The starting design was a 113-residue nanobody (VHH), modelled against a largely beta-strand surface of a PKD domain-containing protein from Cellulomonas.

Target sequence: MLVTKPVIVFTEPADREFSVALLDAYDVDVIVSPREYSWTFGDGETLTTTDPGRPYPAFDLTHKYSQLGTAQISLTTTWTAKYRVDTDPLLLWRDADGNAVTVHAGVEFEVIELRSKLVG

Starting nanobody: QVQLQESGGGLVQPGGSLRLSCAASGTTDIFNVMGWYRQAPGKERELVASIIMDMLKLYAESVEGRFTISRDNVKNTLYLQMNSLKPEDTAMYYCRDHINNSWGQGTQVTVSS

Folding the sequences together gives this model.
């Protein structure tokens, strides 16, 4: 019987902010916000959610492997953005079109069986 | 280190089109900011277009509606599609990576009848 402990997944749920100076013509402020998280577990399973998860002990996102061997967890984050250009006389925040996607791959690891009894 | 190489410039008649390419080599930031700039003889270098995270595209007023910036992340290549070219667009065009503060060598665009 294969017995594996659940793996906890989480990421930081933070908007990211930056500013870009485009020569002397424009200063642009940008806020990017995560919209969706898609986890892949290396065993053909995926988890797509808007929940960033939480670390131990308050975790709420887990995955349990049913097969032994090498696995790798990856996170694809879909971002939306809004921006403000300093030459806009109203300084309004505007929604950017489309989405940006980032992919972060974790370190490869070995899924192993936990044995609960000593042989002999 | 990011290295940038422009290509696609040339001589074209007014009203014509050109597509500039900027091949990037080396590691690039996932939250990247890229741009096209140009410099005509006797003038200061000026912004033509910028693309921020493949989401936000900004254009100089003089080229809006005629030029389109885009990026192919598989080829790690930045593009500038230039339509309805005018003699005033004649300049050396430069690619820039704002995160790494890197510039390409430039590619010449000449619009002349």
């Amino acid at each position: 019987m294969l017995v594996t402990k659940p793996v906890i997944v989480f990421t930081e749920p933070a908007d990211r902010e930056f500013s870009v100076a485009l020569l002397d013509a424009y200063d642009v402020d940008v806020i990017v916000s995560p919209r969706e998280y898609s986890w892949t577990f290396g065993d053909g399973e995926t988890l797509t959610t808007t929940d960033p998860g939480r670390p131990y002990p308050a975790f709420d996102l887990t995955h349990k492997y049913s097969q032994l061997g090498t696995a790798q967890i990856s996170l694809t984050t879909t971002w939306t953005a809004k921006y403000r250009v300093d030459t806009d006389p109203l300084l309004l925040w505007r929604d950017a079109d489309g989405n940006a996607v980032t992919v972060h791959a974790g370190v490869e690891f070995e899924v192993i069986e936990l044995r609960s009894k000593l042989v002999g | 280190q990011v290295q940038l190489q422009e290509s696609g410039g040339g001589l074209v008649q007014p009203g014509g089109s050109l597509r500039l390419s900027c091949a990037a080599s080396g590691t690039t930031d996932i939250f990247n900011v890229m741009g096209w700039y140009r410099q005509a003889p006797g003038k200061e270098r000026e912004l033509v277009a910028s693309i921020i995270m493949d989401m936000l595209k900004l254009y100089a007023e003089s080229v809006e509606g005629r030029f389109t910036i885009s990026r192919d992340n598989v080829k790690n290549t930045l593009y500038l599609q230039m339509n309805s070219l005018k003699p005033e667009d004649t300049a050396m065009y430069y690619c820039r990576d704002h995160i790494n503060n890197s510039w390409g060598q430039g590619t010449q665009v000449t619009v002349s009848s």

All structures and outcomes here were computed, and none was tested by experiment. Numbering runs sequentially along each chain and follows no antibody scheme.

The nanobody sat on a mostly hydrophobic face. In CDR1, Ile30 touched target Thr102, Phe31 lay against target Arg16, Val32 and Trp79, and Val33 met target Val20. In CDR2, Ile52 and Met53 together covered target Phe18, Val28 and Val32, while Met55 and Leu56 reached the area around target Ala81 and Tyr83. Binder Tyr37, Leu47, Ser50 and His98 gathered around target Leu22, Leu23 and Tyr26.

Design 1 made four changes to the binder: valine 33 to threonine, methionine 55 to serine, leucine 56 to isoleucine and arginine 96 to tyrosine. Val33 had touched target Val20, Met55 had spread over target Thr80, Ala81, Ala96, Asn99 and Ala100, Leu56 had met target Tyr83, and Arg96 in CDR3 had grazed target Leu23. The design was predicted to bind better and became the current lead, with all four changes kept.

Thr33 stayed on target Val20, and Ser55 formed a backbone-to-backbone hydrogen bond with target Asp97. Ile56 reached target Val30, Tyr83 and Ala96, and Tyr96 settled against target Leu23. Elsewhere, binder Phe31 gained target Phe18, binder Leu58 gained target Tyr83, and binder Tyr37 hydrogen-bonded to the backbone of target Leu23. Fuller coverage of nonpolar surface probably helped, though this design alone could not apportion the credit.

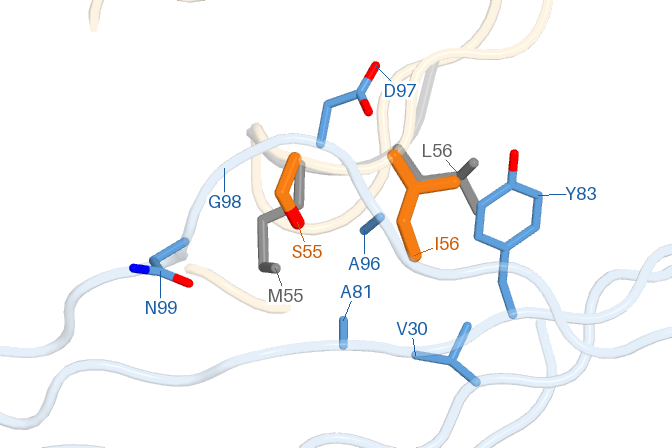
Methionine 55 to serine and leucine 56 to isoleucine, with old side chains in gray, new ones in orange and target residues, including Val30, Tyr83 and Asp97, in blue. The close-ups each come from a single predicted structure, whose polar contacts are dashed; the text follows the consensus of the predictions, so the two can differ.

Design 2 changed isoleucine 52 to valine in CDR2, where the isoleucine had bridged target Phe18 and Val28. Predicted binding was worse than for the current lead. Val52 kept target Phe18 but no longer reached Val28, and binder Phe31 lost target Val32. Valine is one carbon smaller, apparently too short to span this hydrophobic patch.

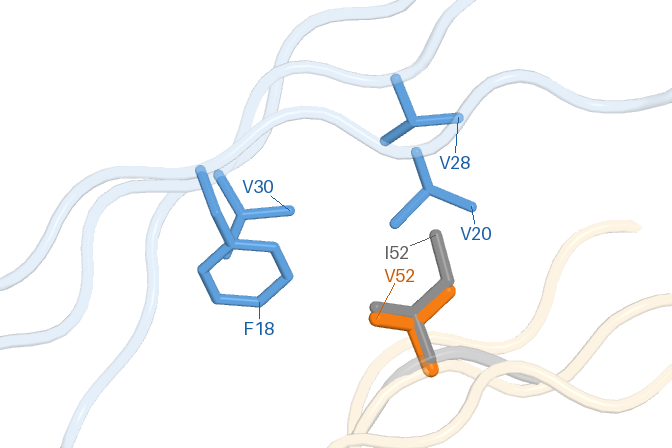
Isoleucine 52 to valine, beside target Phe18, Val20, Val28 and Val30.

In design 3, the change was serine 55 to aspartate, at the CDR2 residue whose backbone had bonded to that of target Asp97. It was predicted to bind worse. Asp55 hydrogen-bonded to the backbone of target Asp97 and Gly98, but brought its negative charge close to that of Asp97. The interface also shifted: binder Tyr59 gained a backbone hydrogen bond to target Tyr26, among other new contacts, while target Leu23 lost its bond to binder Tyr37 and its contact with binder Tyr96. Repulsion and the looser hold on Leu23 may have outweighed the gains.

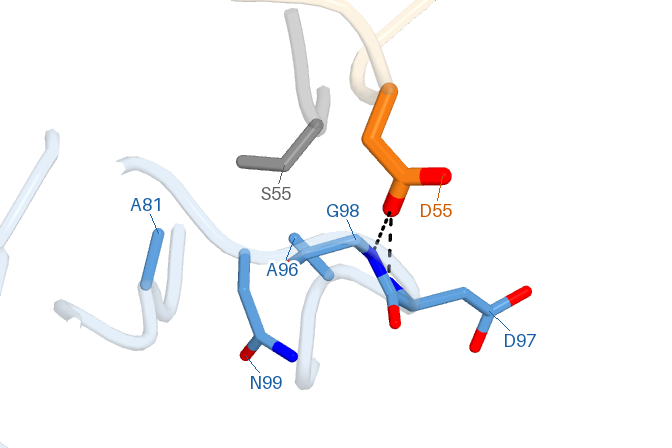
Serine 55 to aspartate, near target Ala96, Asp97, Gly98 and Asn99.

Design 4 changed isoleucine 56 to histidine. This CDR2 isoleucine had nestled among target Val30, Tyr83 and Ala96. The variant was predicted to bind far worse than the current lead. It could not be placed reliably on the target, so there were no new contacts to read. A flat, polar ring was plausibly a poor match for a site that had held a branched hydrocarbon.

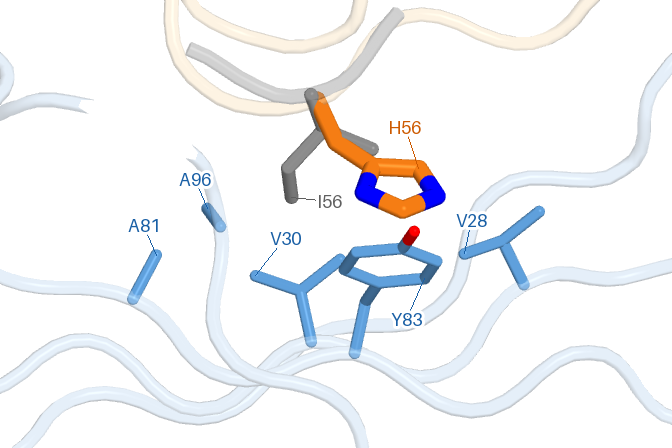
Isoleucine 56 to histidine, overlaid on the earlier design's pose, with target Val30, Ala81 and Tyr83.

Design 5 combined phenylalanine 31 to tyrosine, isoleucine 52 to threonine, leucine 58 to tryptophan and tyrosine 96 to phenylalanine. Phe31 had touched target Arg16, Phe18 and Val32, and Ile52 target Phe18 and Val28. Leu58 had rested on target Tyr26 and Tyr83, and Tyr96 on target Leu23. The combination came out far worse in predicted binding, with no dependable bound structure. Given design 2, a smaller and more polar residue at 52 was a reasonable suspect, as was the bulk of Trp58, but their effects could not be separated.

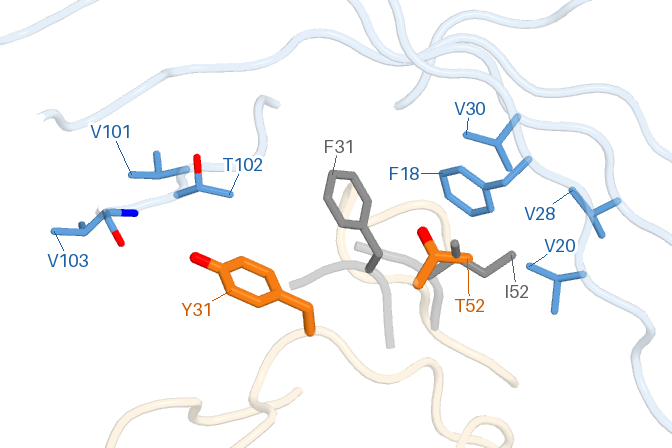
Phenylalanine 31 to tyrosine and isoleucine 52 to threonine, superimposed on the earlier design's pose, with target Phe18, Val28 and Thr102.

Design 6 changed threonine 33 to valine, methionine 53 to leucine, isoleucine 56 to leucine and tyrosine 96 to arginine. In the current lead, Thr33 had met target Val20, and Met53 target Phe18, Val32 and Ala100. Ile56 had sat among target Val30, Tyr83 and Ala96, and Tyr96 against target Leu23. The design was predicted to bind far worse, and its position on the target was uncertain. Three of the changes restored starting residues and may have undone packing gained in design 1, although Leu53 could also have contributed.

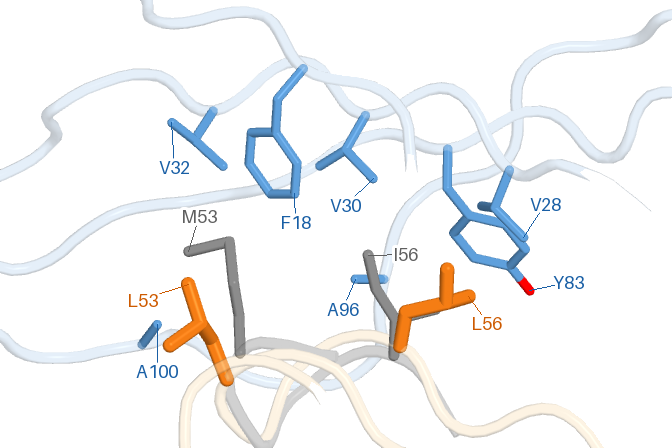
Methionine 53 to leucine and isoleucine 56 to leucine, laid over the earlier design's pose, with target Phe18, Val30, Val32 and Tyr83.

Design 7 changed only phenylalanine 31 to tyrosine, at the CDR1 ring that had lain against target Arg16, Phe18 and Val32. Predicted binding was about the same, and the current lead kept phenylalanine. Tyr31 touched target Thr102 in place of the earlier partners. An aromatic ring seemed able to find a comparable resting place nearby, so this change alone was unlikely to explain design 5.

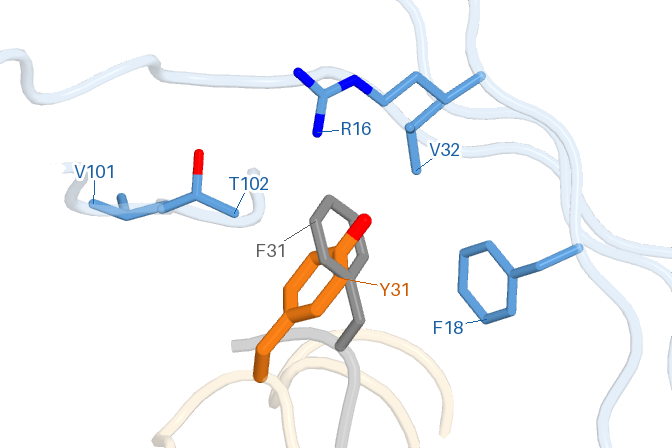
Phenylalanine 31 to tyrosine, with target Arg16, Phe18, Val32 and Thr102.

Design 8 changed methionine 53 to tyrosine in CDR2, where the flexible methionine had touched target Phe18, Val32 and Ala100. This one was predicted to bind worse. Tyr53 touched the same residues, so the contacts did not explain the loss. One possibility was that a rigid ring ending in a polar hydroxyl was awkward to accommodate among nonpolar side chains.

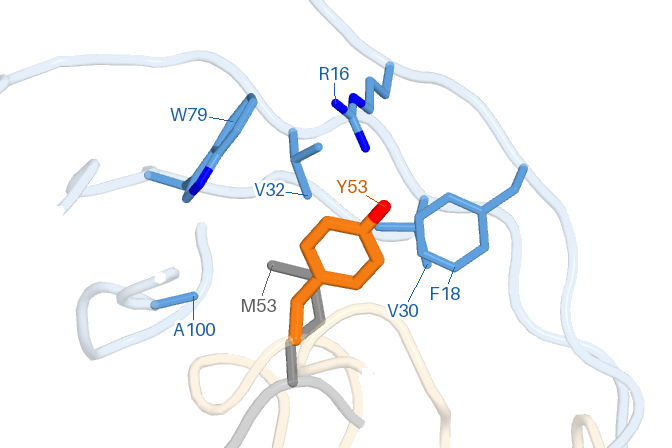
Methionine 53 to tyrosine, among target Phe18, Val32, Trp79 and Ala100.

Methionine 53 to phenylalanine followed in design 9, again replacing the side chain on target Phe18, Val32 and Ala100. It was predicted to bind about as well as the current lead and was not carried forward. Phe53 left target Phe18, kept Val32 and Ala100, and added Trp79 and Ala81. The comparison with tyrosine pointed to the hydroxyl as a liability, while the ring's wider reach brought no evident benefit.

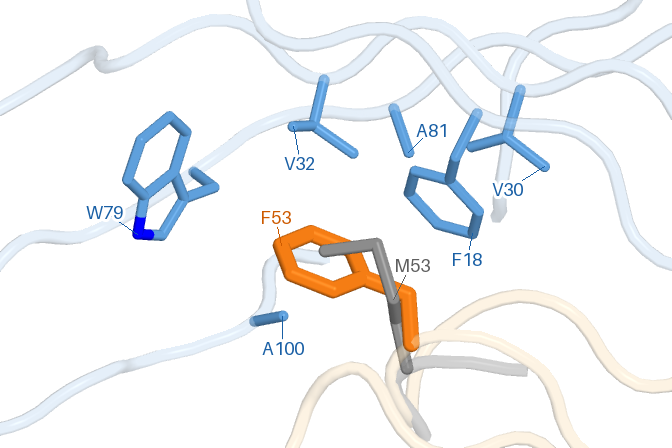
Methionine 53 to phenylalanine, with target Val32, Trp79, Ala81 and Ala100.

Design 10 changed isoleucine 56 to alanine, at the residue lodged against target Val30, Tyr83 and Ala96. The prediction was for far worse binding, and no trustworthy arrangement of the complex emerged. A lone methyl group probably left this hydrophobic site unfilled. Together with the histidine result, that suggested a need for both nonpolar character and sufficient volume.

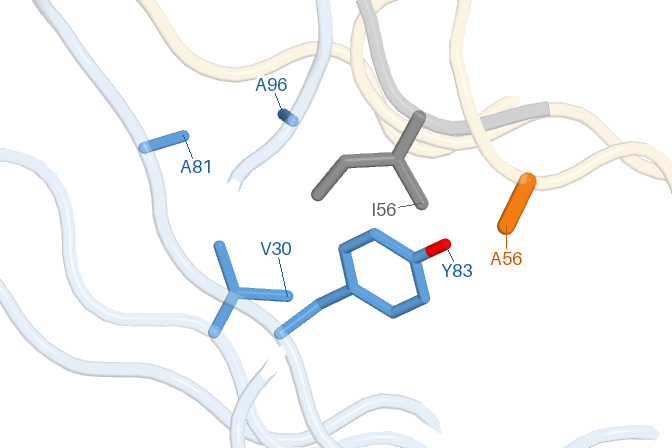
Isoleucine 56 to alanine, beside target Val30, Ala81, Tyr83 and Ala96.

Design 11 changed serine 55 to arginine. The serine had made its hydrogen bond to target Asp97 through the backbone. Predicted binding was essentially unchanged, so serine stayed. Arg55 lay along target Gly98, Asn99 and Ala100 without that bond and formed no salt bridge with Asp97. There seemed to be room for a long side chain by this loop, making charge a likelier explanation than size for the aspartate result.

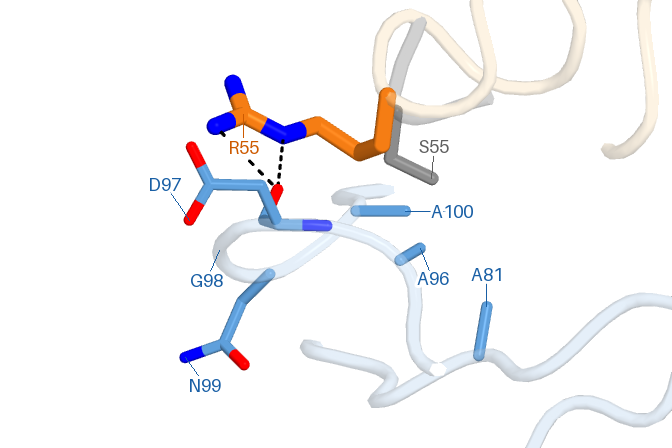
Serine 55 to arginine, alongside target Asp97, Gly98, Asn99 and Ala100.

In design 12, isoleucine 56 to leucine put the starting residue back where isoleucine had touched target Val30, Tyr83 and Ala96. Against the current lead, it was predicted to bind worse. Leu56 retained only target Tyr83. The two side chains are the same size but branch at different carbons, so shape appeared to matter here too. This also suggested that Ile56 had supplied part of the gain in design 1.

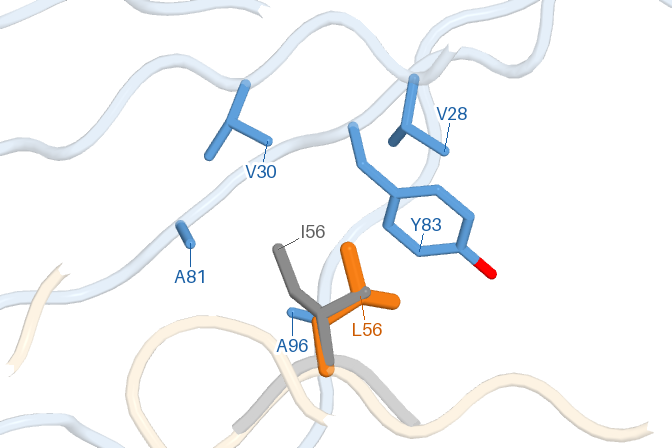
Isoleucine 56 to leucine, with target Val30, Tyr83 and Ala96.

Design 13 changed methionine 53 to alanine, shortening the side chain that had contacted target Phe18, Val32 and Ala100. It was predicted to bind better and took over as the current lead. Ala53 only brushed those residues, while binder Ser55 gained contact with target Asn99. Direct packing from position 53 was apparently dispensable. Removing bulk may have let the rest of CDR2 settle more comfortably, consistent with neither aromatic replacement having helped.

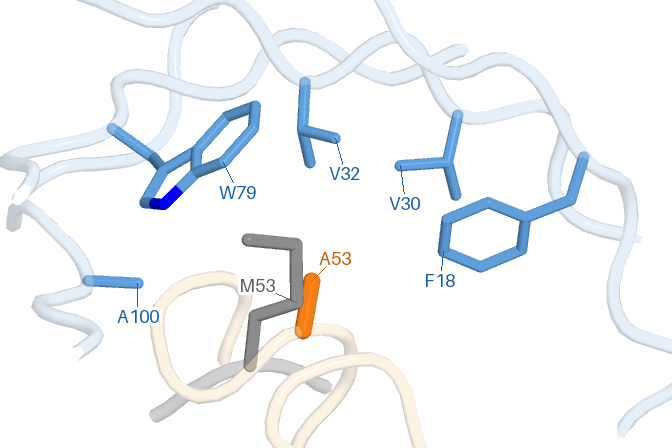
Methionine 53 to alanine, near target Phe18, Val32 and Ala100.

Design 14 brought together isoleucine 30 to leucine, isoleucine 56 to tyrosine and tyrosine 96 to isoleucine. In the current lead, Ile30 had lain along target Ala100, Val101 and Thr102, Ile56 against target Val30, Ala81 and Tyr83, and Tyr96 against target Leu23. Binding was predicted to be far worse, and the modelled complex was too uncertain to interpret. Tyr56 was the most likely culprit, since other departures from isoleucine there had been costly, but the other two changes could not be cleared.

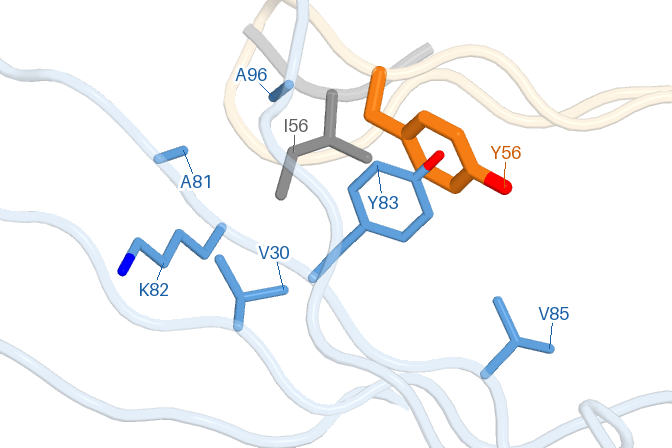
Isoleucine 56 to tyrosine, with target Val30, Ala81 and Tyr83.

Design 15 changed isoleucine 30 to valine in CDR1, where isoleucine had followed the target strand from Ala100 to Thr102. Better binding was predicted, and this became the current lead. Binder Val30 kept target Ala100 and Thr102, and binder Ser55 gained a backbone-to-backbone hydrogen bond with target Gly98. The smaller side chain may have preserved the useful packing while letting CDR2 align with the adjoining target loop.

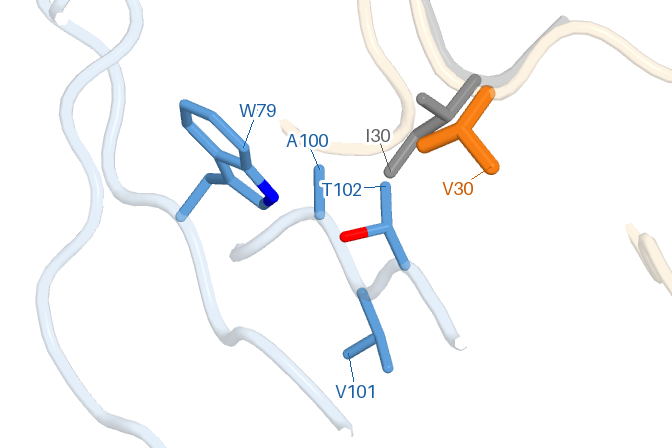
Isoleucine 30 to valine, beside target Trp79, Ala100, Val101 and Thr102.

Design 16 changed phenylalanine 31 to valine. In the current lead, the ring had touched target Arg16, Val32, Trp79 and Thr102. The variant was predicted to bind worse. Val31 reached only target Phe18, binder Val30 came away from target Ala100 and Thr102, and binder Ser55 lost its bond to target Gly98. Since tyrosine had been tolerated, a large aromatic side chain probably served both to cover this patch and to position its neighbours.

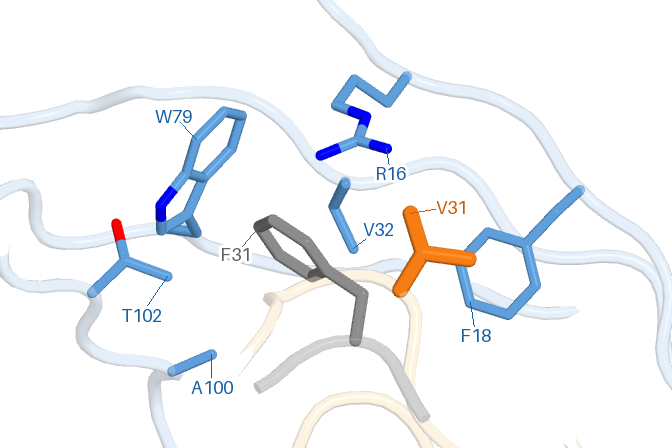
Phenylalanine 31 to valine, among target Arg16, Phe18, Val32, Trp79 and Thr102.

In design 17, the change was alanine 53 to tyrosine, where alanine had only skimmed target Phe18, Val32 and Ala100. Predicted binding was far worse than for the current lead. Tyr53 pressed against target Phe18 and Val32, but binder Val30 lost target Ala100, and binder Phe31 lost target Arg16 and Val32. The tyrosine seemed to make its contacts at the expense of CDR1, in keeping with its poor showing in design 8.

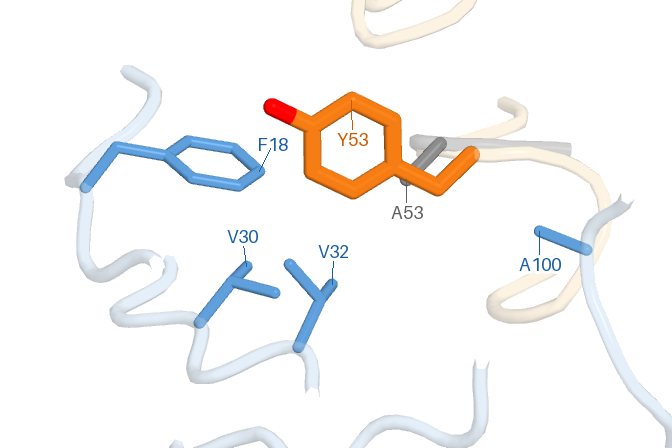
Alanine 53 to tyrosine, with target Phe18, Val30, Val32 and Ala100.

Design 18 changed threonine 28 to isoleucine, aspartate 54 to serine and isoleucine 99 to asparagine. Asp54 in CDR2 had touched target Ala100, while Thr28 in CDR1 and Ile99 in CDR3 had made no consistent contact with the target. The design was predicted to bind better, and all three changes were kept. Ser54 still touched target Ala100, binder Ile28 and Asn99 found no steady partners, and binder Ser55 lost its backbone bond to target Gly98. The contacts did not account for the gain. Removing a negative charge near the loop carrying target Asp97 might have helped, but no variant isolated that change.

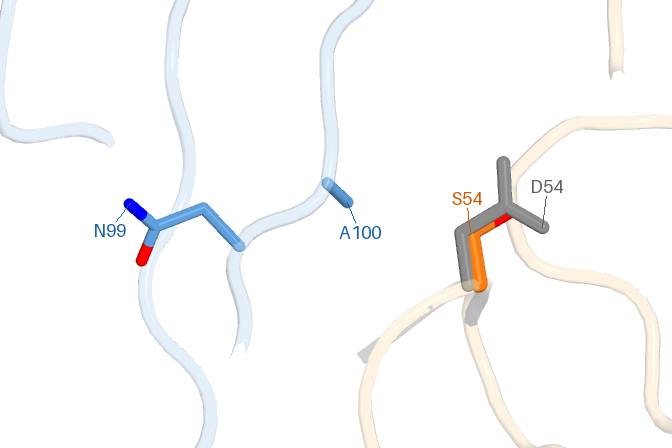
Aspartate 54 to serine, next to target Asn99 and Ala100.

Design 18 was the best overall, carrying the changes from designs 1, 13 and 15 along with its own. It was predicted to bind far better than the starting nanobody, and its interface was modelled with confidence.

Final nanobody: QVQLQESGGGLVQPGGSLRLSCAASGTIDVFNTMGWYRQAPGKERELVASIIASSIKLYAESVEGRFTISRDNVKNTLYLQMNSLKPEDTAMYYCYDHNNNSWGQGTQVTVSS

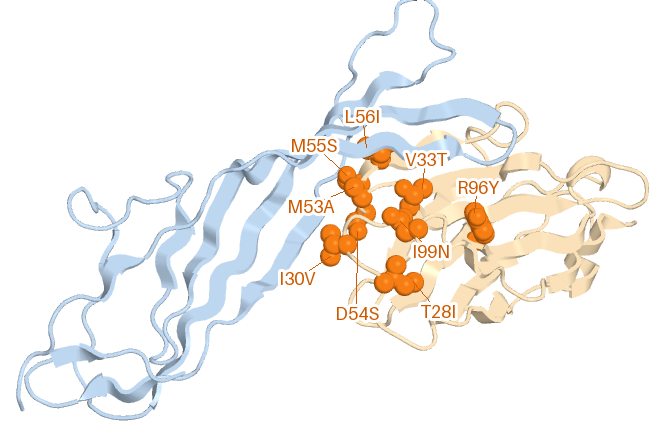
The whole final complex, with the target in pale blue, the binder in pale orange and side chains that differ from the start as orange spheres.

For this target, the predictions favored closely fitted hydrophobic side chains on the strands. The clearest preference was for isoleucine at binder position 56, against target Val30, Ala81 and Tyr83. They also favored isoleucine at 52 to span target Phe18 and Val28, and an aromatic ring at 31, where phenylalanine met target Arg16, Val32, Trp79 and Thr102. Beside these anchors, smaller residues did better: alanine at 53 and valine at 30. Position 55 accepted serine or arginine.

The rest of the final interface was less directly tested. Binder Thr33, Tyr37, Leu47, Ser50, Leu58, Tyr96, His98 and Trp103 covered the target stretch from Val20 to Tyr26, and framework Arg45 formed a salt bridge with target Asp24. The predictions argued against shortening 31 or 52 to valine, placing tyrosine at 53, bringing a negative charge to 55 near target Asp97, or altering the size, branching or polarity of Ile56.